A lysine on a surface loop gave this site its character: in the starting model, residues from both chains of an antibody Fv gathered around it. It belonged to our target, the large ribosomal subunit protein eL14 of Ignicoccus hospitalis.

The target sequence was: MPAIEVGRVCVIIAGRRAGKKCVIVDLIDDKFVLVTGPKELNGVKRRRMNIKHLEPLDKKVEIEKGADDAKVLEAIRQAGLEEFMKEEVKPELPVPPSLGAYL

The starting antibody was: VH: EVQLVESGGGLVQPGRSLRLSCTASGFTFSGYYLSWVRQAPGKGLEWVAEILTKIHGYHTEYAESVKGRFTISRDDSKSIVYLQMNSLRTEDTALYYCTRDARRAGNPADANPIGLAVWGKGTTVTVSS VL: DIQMTQSPSSVSASVGDRVTITCRASQSDDLWVNWYQQKPGKAPKLLIYADDNLFSGVPSRFSGSGSGTDFTLTISSLQPEDFASYFCQQDFSTPVTFGGGTKVEME

Backbone model:
Amino acid sequence: MPAIEVGRVCVIIAGRRAGKKCVIVDLIDDKFVLVTGPKELNGVKRRRMNIKHLEPLDKKVEIEKGADDAKVLEAIRQAGLEEFMKEEVKPELPVPPSLGAYL
Amino acid sequence: EVQLVESGGGLVQPGRSLRLSCTASGFTFSGYYLSWVRQAPGKGLEWVAEILTKIHGYHTEYAESVKGRFTISRDDSKSIVYLQMNSLRTEDTALYYCTRDARRAGNPADANPIGLAVWGKGTTVTVSS
Amino acid sequence: DIQMTQSPSSVSASVGDRVTITCRASQSDDLWVNWYQQKPGKAPKLLIYADDNLFSGVPSRFSGSGSGTDFTLTISSLQPEDFASYFCQQDFSTPVTFGGGTKVEME
Repeated sequence: MPAIEVGRVCVIIAGRRAGKKCVIVDLIDDKFVLVTGPKELNGVKRRRMNIKHLEPLDKKVEIEKGADDAKVLEAIRQAGLEEFMKEEVKPELPVPPSLGAYL
Repeated sequence: EVQLVESGGGLVQPGRSLRLSCTASGFTFSGYYLSWVRQAPGKGLEWVAEILTKIHGYHTEYAESVKGRFTISRDDSKSIVYLQMNSLRTEDTALYYCTRDARRAGNPADANPIGLAVWGKGTTVTVSS
Repeated sequence: DIQMTQSPSSVSASVGDRVTITCRASQSDDLWVNWYQQKPGKAPKLLIYADDNLFSGVPSRFSGSGSGTDFTLTISSLQPEDFASYFCQQDFSTPVTFGGGTKVEME
């Protein structure tokens, strides 16, 4: 199972941004992490999020703790994930394998 | 037919313990967060506790009013969520609802969190001398 | 902790009236609210999730809006079955909190 850690790609599963993807850039405490889409890529701005509202995926990007959005975007591009990060999870779209284990 | 059925409520004296159970059916239980929400007679809704899924380490959270006294747990093999209530007080008197958050269970439609969409009918706890 | 202050606590209205209920969060940041309807003796029923999304089967006369710390539920033309209590809820942070409720009563 993918871990909650710096560089982890997640799907947001709560609120106005549900279905969009983000990268964990820092671990704040036992409840909250800092994430970014970043905003210029998919509209998800840098923000605190409760881990209960994130589903971690089998994908990671290589960043340092606290990396700024420019570095995160570069890491996304170097990982070949730019288009993946723009794709939203919709009712008609396949669910990543880690999410599928709940069926 | 998605269902949550609470049981274990009753009349108890202050300081005693009670365990509530909520049996789920009609959905993949292990993929959903479960919560307890209570409502005192004539009062509003008060969230009590939640328990997340295995992917989130079965993390639990509690309302401050019950922390240290109540414990939420789940048995995914039996599709049951529990609320162990110790050191009960008169202010714990309420109708206790079991609820399911509409989190995903691998279905794309469930990737949109839609709040507490499934509620049981509740089980009444009365704490009185 | 995030407190949700809901107003009014009650409203008297007639069938056909426009009813607006508000919730104010004690803190700002990407908060969202869900709205619930509860009739006497029944469990709450989800109406609106993530501010302005209508839950399945909910009539289109219900709508939600909000930003920052201020959120509203609007019933555009009150129907007889809409006399009930309404609650907002935030789930951005634990403890999860509900507003105090608004009872919509027949005038």

Every structure and outcome here came from prediction, and none from experiment. Numbering runs sequentially along each chain, not by an antibody scheme. I'll mark binder residues as heavy or light, and all others belong to the target.

That lysine, K52, formed salt bridges with heavy E50 and light D91, while heavy Y33 and heavy L52 lay against it. Light D30 and light D51 met the target's arginines R16, R17 and R47, and light W32 covered A14, G15 and H53.

The first mutant combined heavy P113V, heavy I114F and light F92Y, and its predicted binding improved slightly. In CDR-H3, the valine kept proline's contact with A18 and traded I13 and A14 for P91. The phenylalanine reached L93 and P94, where isoleucine had found no steady partner. In CDR-L3, the tyrosine settled against F32. Covering more nonpolar surface plausibly helped, though no single mutation could take the credit. This became the current lead.

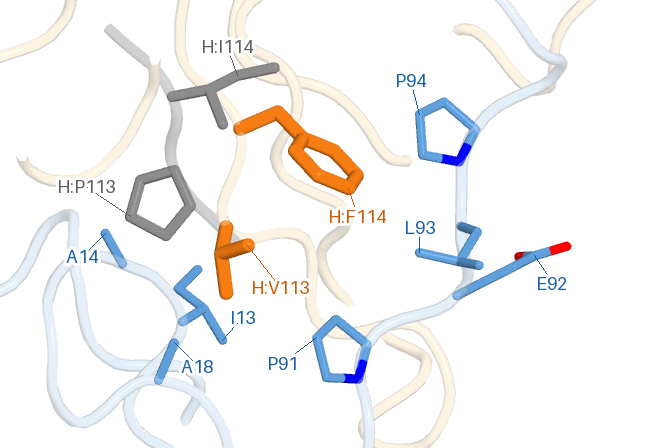
Heavy P113V and heavy I114F are shown near target I13, A18, P91, L93 and P94, with old side chains gray, new ones orange and target residues blue. Throughout, dashed lines are the polar contacts of just the one model drawn; only those that persist from model to model count as bonds in the text.

With heavy E50Y, heavy K54V and heavy H56K, the binder was expected to bind less tightly than the current lead. The original CDR-H2 residues had supplied a salt bridge to K52, contact with M1, and hydrogen bonds to the backbone of I51 and L54. The mutant could not be placed reliably, so I could only infer that removing an acid beside K52 might have contributed.

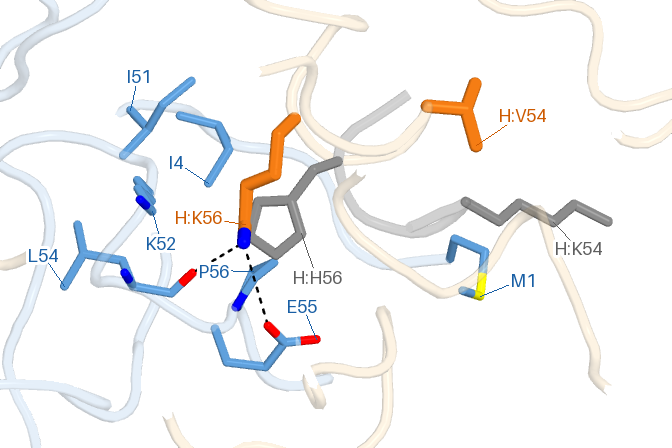
Heavy H56K and heavy K54V are shown with target M1, I51, K52 and L54.

Light S93V, on its own, was predicted to be unfavorable. In CDR-L3, serine had only grazed F32 and N50, whereas valine rested on F32. However, the binder shifted and neighboring light T94 lost its hydrogen bond to K31, suggesting that the extra bulk was hard to accommodate.

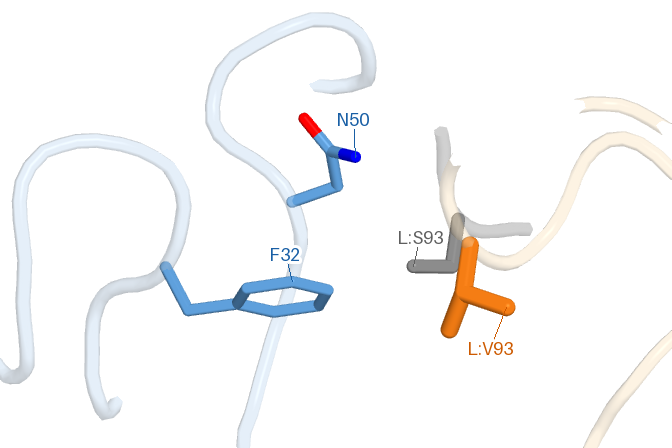
Light S93V is shown with target F32 and N50.

Heavy D110L with light D30E made the binder slightly less sticky in the model. Leucine removed a negative charge close to E92 but scarcely touched that residue, and glutamate kept the CDR-L1 salt bridges to R17 and R47. Those local changes looked harmless, but the binder moved, and heavy H56 lost its hydrogen bonds to the target backbone, a possible source of the cost.

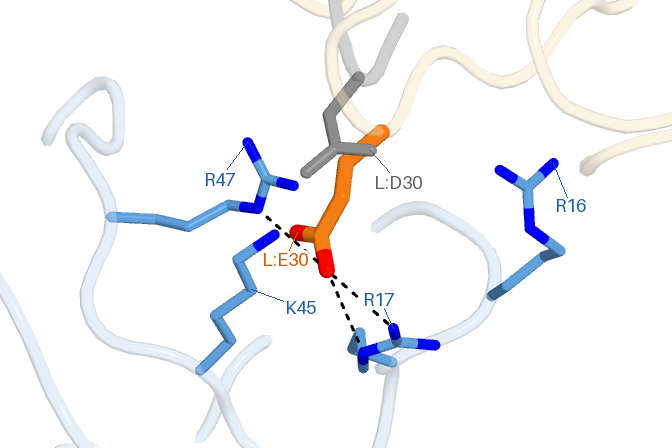
Light D30E is shown with target R16, R17, K45 and R47.

For heavy R104N, the prediction was improved binding. The CDR-H3 arginine had formed a salt bridge with E92, while asparagine made no lasting contact, so the contacts did not explain the gain. Shedding positive charge may have suited such a basic site. The mutation was carried forward.

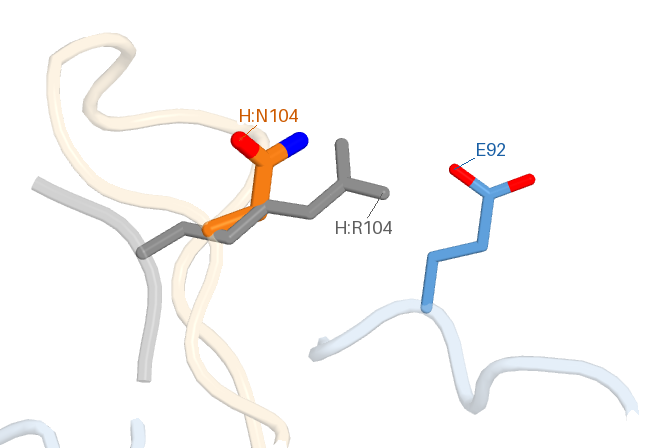
Heavy R104N is shown with target E92.

With light D30E and light T94E, the binder was expected to bind more tightly again. Light E30 kept the salt bridges to R17 and R47, lay against R47, and exchanged the bridge to R16 for a backbone hydrogen bond. In CDR-L3, threonine had offered just a hydrogen bond to K31. Light E94 packed against K31 and K52, made a backbone hydrogen bond with K31, hydrogen-bonded to N50 and formed a salt bridge with K52. Another acid at the central lysine seemed the likeliest explanation, although it was never tested alone. Both mutations joined the current lead.

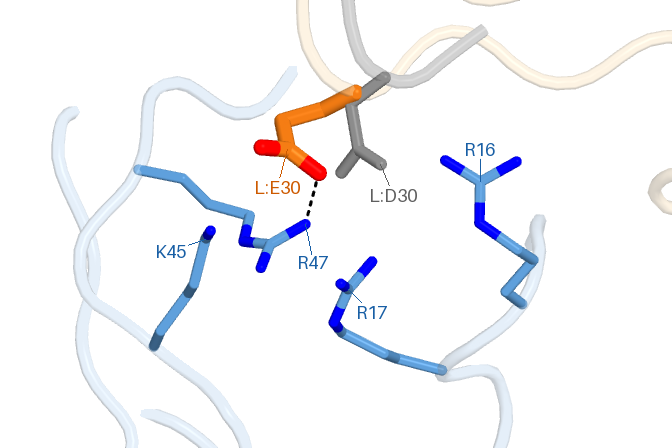
Light D30E is shown beside target R16, R17 and R47.

Heavy Y33W with heavy A111V was computed to be strongly unfavorable. The CDR-H1 tyrosine had lain against K52 and hydrogen-bonded to its backbone, and the CDR-H3 alanine had paired backbone to backbone with E92. No trustworthy pose emerged for the mutant. Tryptophan is larger than tyrosine and lacks its hydroxyl, so it may have disrupted the fit around K52.

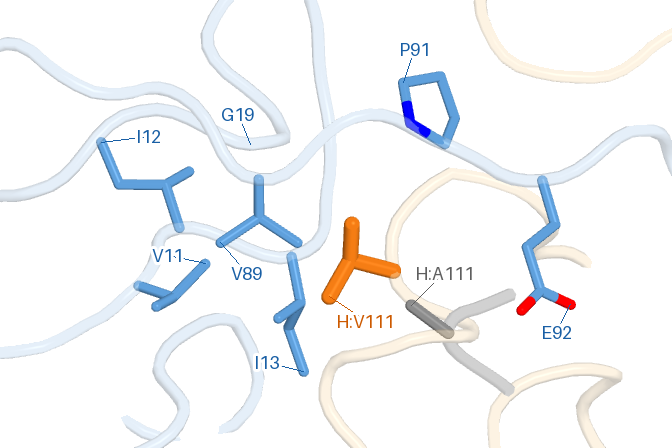
Heavy A111V is shown with target V11, I13, V89 and E92.

Heavy A111V, light W32L and light E94I together left the binder far less sticky in the model. The valine kept the backbone bond to E92 and added contacts with V11, I13 and V89. But leucine touched G15 and R16 where tryptophan had spanned A14, G15 and H53, and isoleucine still touched K52 while giving up all the glutamate's polar bonds. The pose also moved. The light-chain losses probably outweighed the added packing.

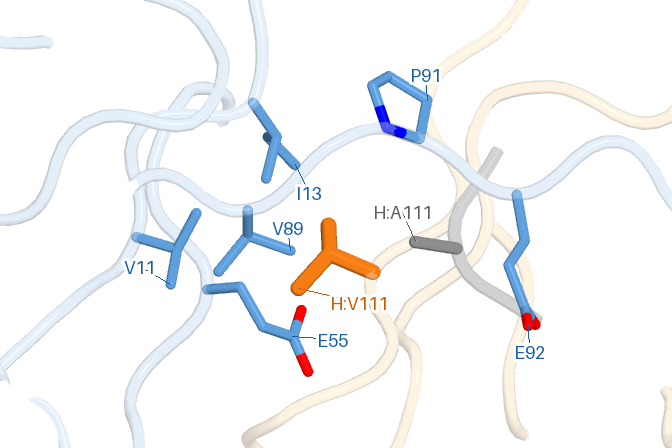
Heavy A111V is shown among target V11, I13, V89, P91 and E92.

For heavy K54I, heavy P108M and light F55P, predicted binding was about unchanged. Isoleucine let go of M1, methionine in CDR-H3 added I13 to the existing V89 contact, and proline in CDR-L2 met L99 instead of P94 as the binder shifted. Gains and losses may have cancelled, and the current lead stood.

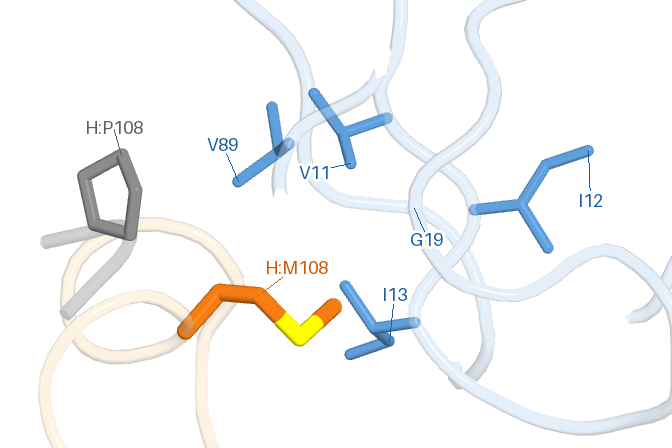
Heavy P108M is shown with target I13 and V89, the old binder laid onto the new pose.

With heavy H56Y, heavy A111V and heavy F114L, the binder was expected to bind less tightly. Tyrosine kept histidine's contacts with I51 and L54, adding I4 and a hydrogen bond to the I51 backbone. Valine again reached I13 and V89. Leucine held L93 but lost P94, as did light F55. Uncovering that proline might have hurt, but this mutant could not separate the three effects.

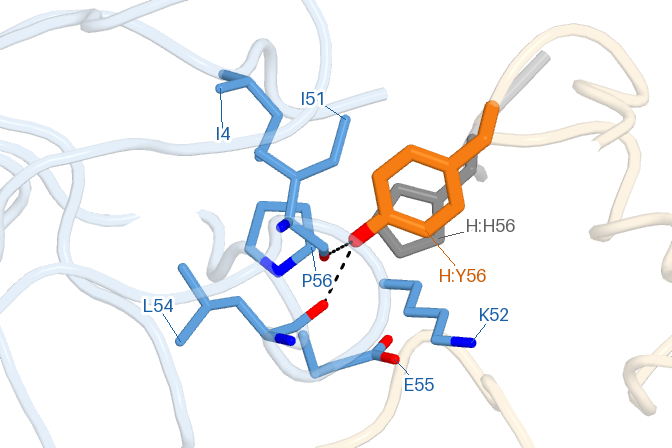
Heavy H56Y is shown with target I4, I51 and L54.

Heavy H56M with light S93Y was predicted to be highly unfavorable. Methionine still lay on I51 but could not replace histidine's hydrogen bond to the L54 backbone. Tyrosine lost the contact with F32 that serine made in the current lead, and the binder changed position. Both a missing polar anchor and excess bulk in CDR-L3 were plausible causes.

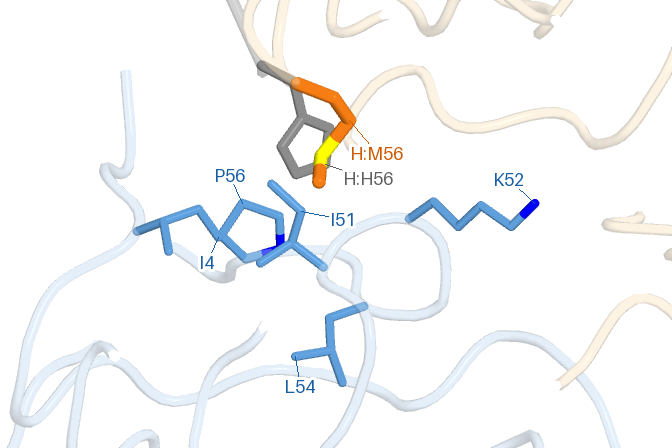
Heavy H56M is shown with target I51, L54 and P56.

Heavy K54M and light S56V rendered the modelled binder much less sticky. Methionine touched M1 as lysine had, while the CDR-L2 valine extended serine's contact with P96 to L93 and L99. The pose shifted, however, and packing was lost between heavy E50 and K52 and between light E30 and R47. New contacts at the edge may have drawn the binder away from its central fit.

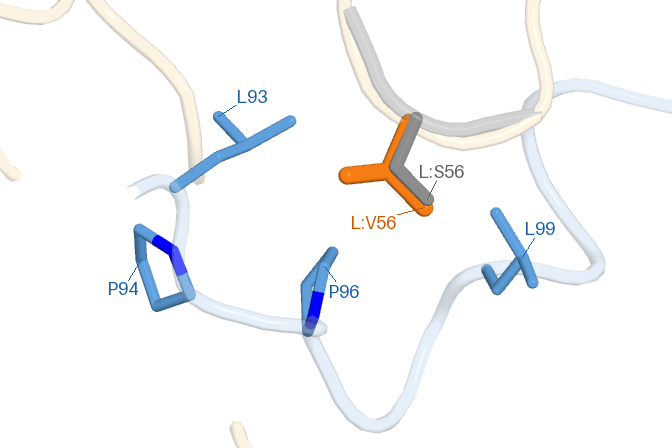
Light S56V is shown with target L93, P96 and L99, the old binder laid onto the new pose.

For heavy I55F, heavy N104T and light W32S, the prediction was weakened binding. Phenylalanine in CDR-H2 kept P56 and added M1 and P2, and threonine, like asparagine, merely brushed I13 and E55. Serine only skimmed G15 and R16, leaving the tryptophan's patch largely bare. That loss was my main suspect, since a broad ring suits the exposed backbone around an alanine and a glycine.

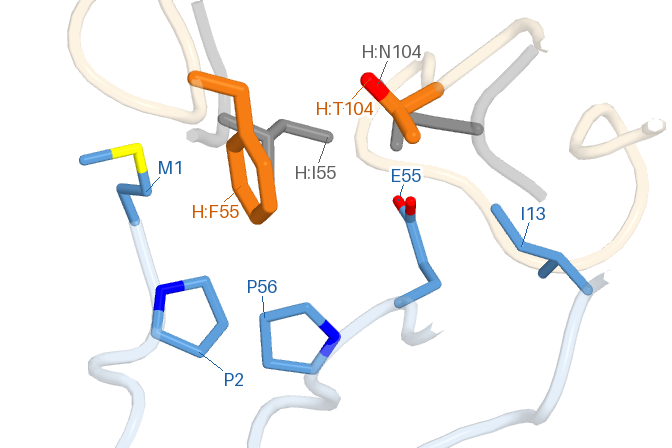
Heavy I55F and heavy N104T are shown with target M1, P2, I13, E55 and P56.

With heavy A111V alone, the binder was expected to bind about as tightly as the current lead. Valine preserved the backbone bond to E92 and gained I13 and V89, while some contacts with K52 and K31 slipped elsewhere. It was not kept, but its neutrality suggested that the earlier losses in mutants containing it arose mainly from its companions, including heavy Y33W.

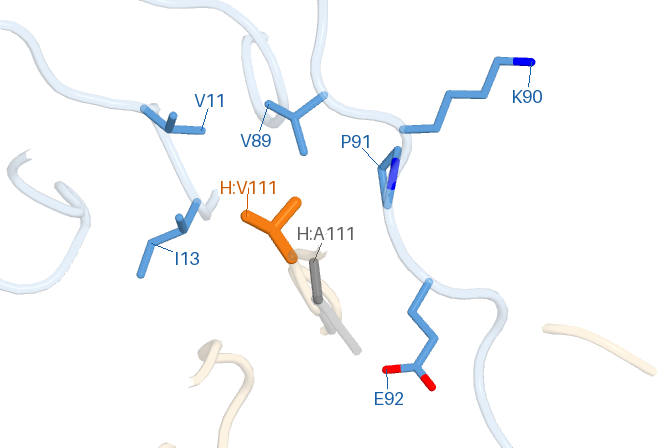
Heavy A111V is shown beside target I13, V89 and E92.

Heavy N104R, heavy P108V and heavy F114I together had essentially no predicted effect. The restored arginine only grazed Y102, valine added V11 to the V89 contact, and isoleucine met A14 instead of L93 and P94. In the shifted pose, light E30 also lost its salt bridge to R47. The contacts did not reveal why undoing two retained mutations cost so little here, and the current lead stayed.

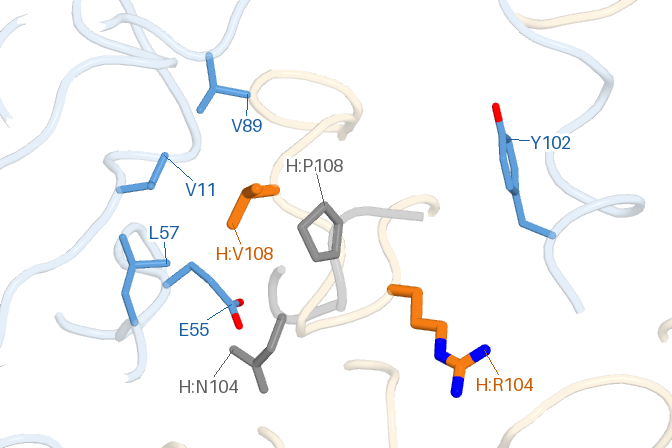
Heavy P108V and heavy N104R are shown with target V11, V89 and Y102, the old binder laid onto the new pose.

Light E30D with light W32L made the binder less sticky in the prediction. Aspartate bridged R16 and R47 instead of R17 and R47, and leucine retained only H53 from the tryptophan's patch. As the binder moved, light A50 left G15 and light D51 lost its salt bridge to R16. Once more, a smaller side chain seemed a poor substitute for the ring, though the shorter acid may have contributed.

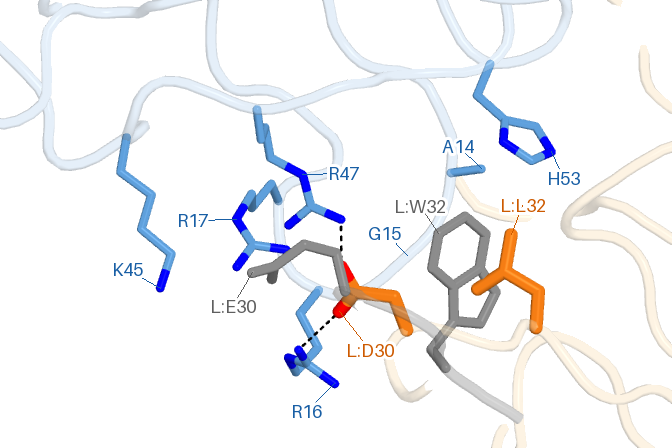
Light E30D and light W32L are shown with target A14, G15, R16, R17, R47 and H53.

For heavy K54M alone, computed binding was about unchanged, and the mutation was not kept. Methionine rested on M1 just as lysine had, so the charge appeared dispensable. This pointed to light S56V, alone or through the pairing, as the source of the large loss when the two came together.

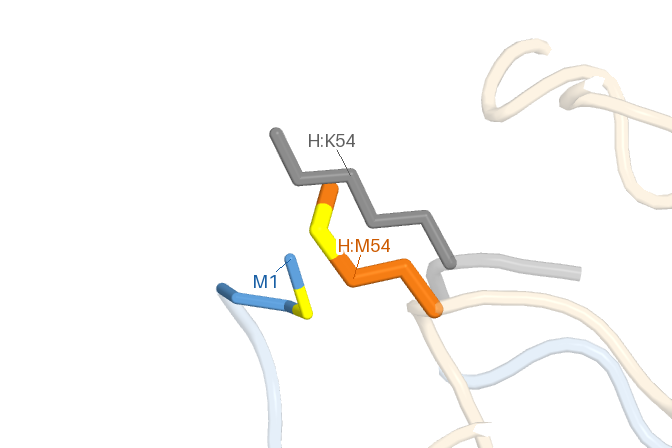
Heavy K54M is shown with target M1.

With heavy N112Y, light W32T and light V96Y, the binder was expected to bind far less tightly. The CDR-H3 tyrosine spread across V11, I13, A18, G19, V89 and P91, where asparagine had hardly reached I13. The CDR-L3 tyrosine turned a glancing contact with K52 into packing and a hydrogen bond. Threonine, though, kept only G15, and the pose changed. Losing the tryptophan, or making room for two new rings, may have cost more than those contacts returned.

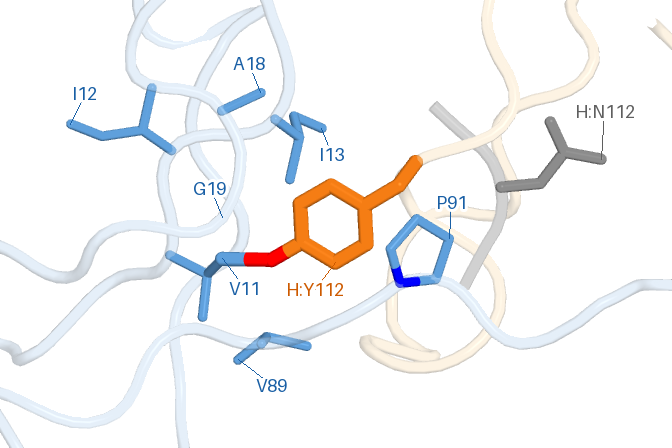
Heavy N112Y is shown with target V11, I13, A18, G19, V89 and P91.

Heavy H56Y by itself was predicted to be strongly unfavorable. Tyrosine retained the packing on I51 and the hydrogen bond to L54, and added a bond to the I51 backbone, so its own contacts did not explain the result. Elsewhere, heavy E50 lost its packing on K52, and heavy E61 and light E94 lost contacts with K31. The larger ring perhaps disturbed how the binder sat around both lysines.

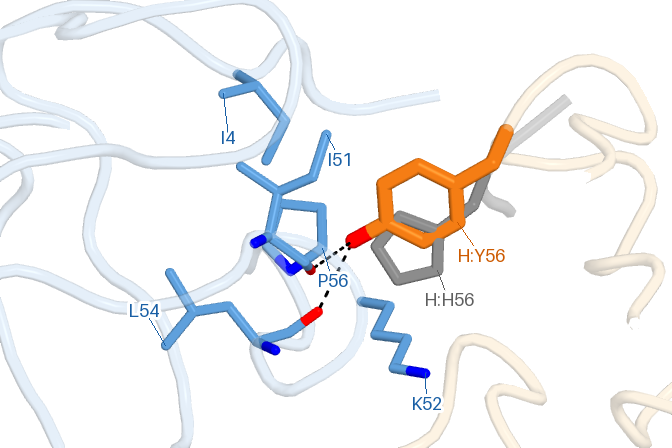
Heavy H56Y is shown beside target I51, K52 and L54.

The best design overall was therefore the sixth mutant, carrying heavy R104N, heavy P113V, heavy I114F, light D30E, light F92Y and light T94E. It was predicted to bind far better than the start, with moderate confidence in the modelled interface.

Its sequence was: VH: EVQLVESGGGLVQPGRSLRLSCTASGFTFSGYYLSWVRQAPGKGLEWVAEILTKIHGYHTEYAESVKGRFTISRDDSKSIVYLQMNSLRTEDTALYYCTRDARNAGNPADANVFGLAVWGKGTTVTVSS VL: DIQMTQSPSSVSASVGDRVTITCRASQSDELWVNWYQQKPGKAPKLLIYADDNLFSGVPSRFSGSGSGTDFTLTISSLQPEDFASYFCQQDYSEPVTFGGGTKVEME

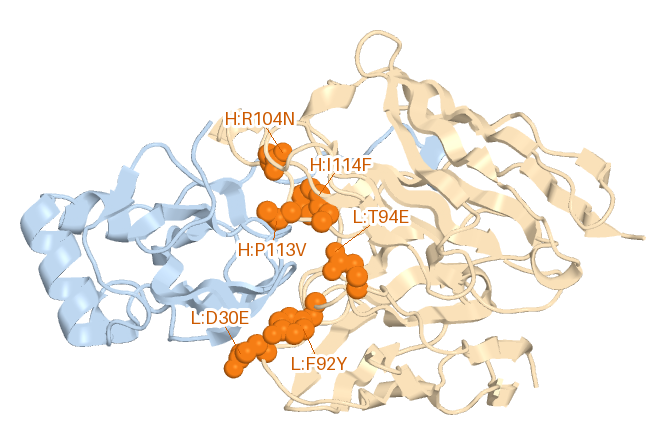
The whole final complex is shown with the target pale blue, the binder pale orange and the side chains that differ from the start as orange spheres.

So what did this target want? The predictions favored acids facing its basic loops: heavy E50, light D91 and light E94 around K52, with light E30 and light D51 at R16, R17 and R47. They also favored particular rings, namely tyrosine at heavy 33 against K52, histidine at heavy 56 beside I51 and the L54 backbone, and tryptophan at light 32 across A14, G15 and H53. Of those rings, only the histidine was tested in isolation. Around that core, the favored design placed light Y92 and a small light S93 on F32, and nonpolar heavy V113 and heavy F114 on I13, L93 and P94, although CDR-H3 tolerated some variation.

The predictions argued against removing acids around K52, shrinking light W32, replacing heavy Y33 or heavy H56, and enlarging light S93 or, probably, light S56. Extra hydrophobic contact alone was no reliable route to better predicted binding, especially when it came with a looser fit around the central lysine.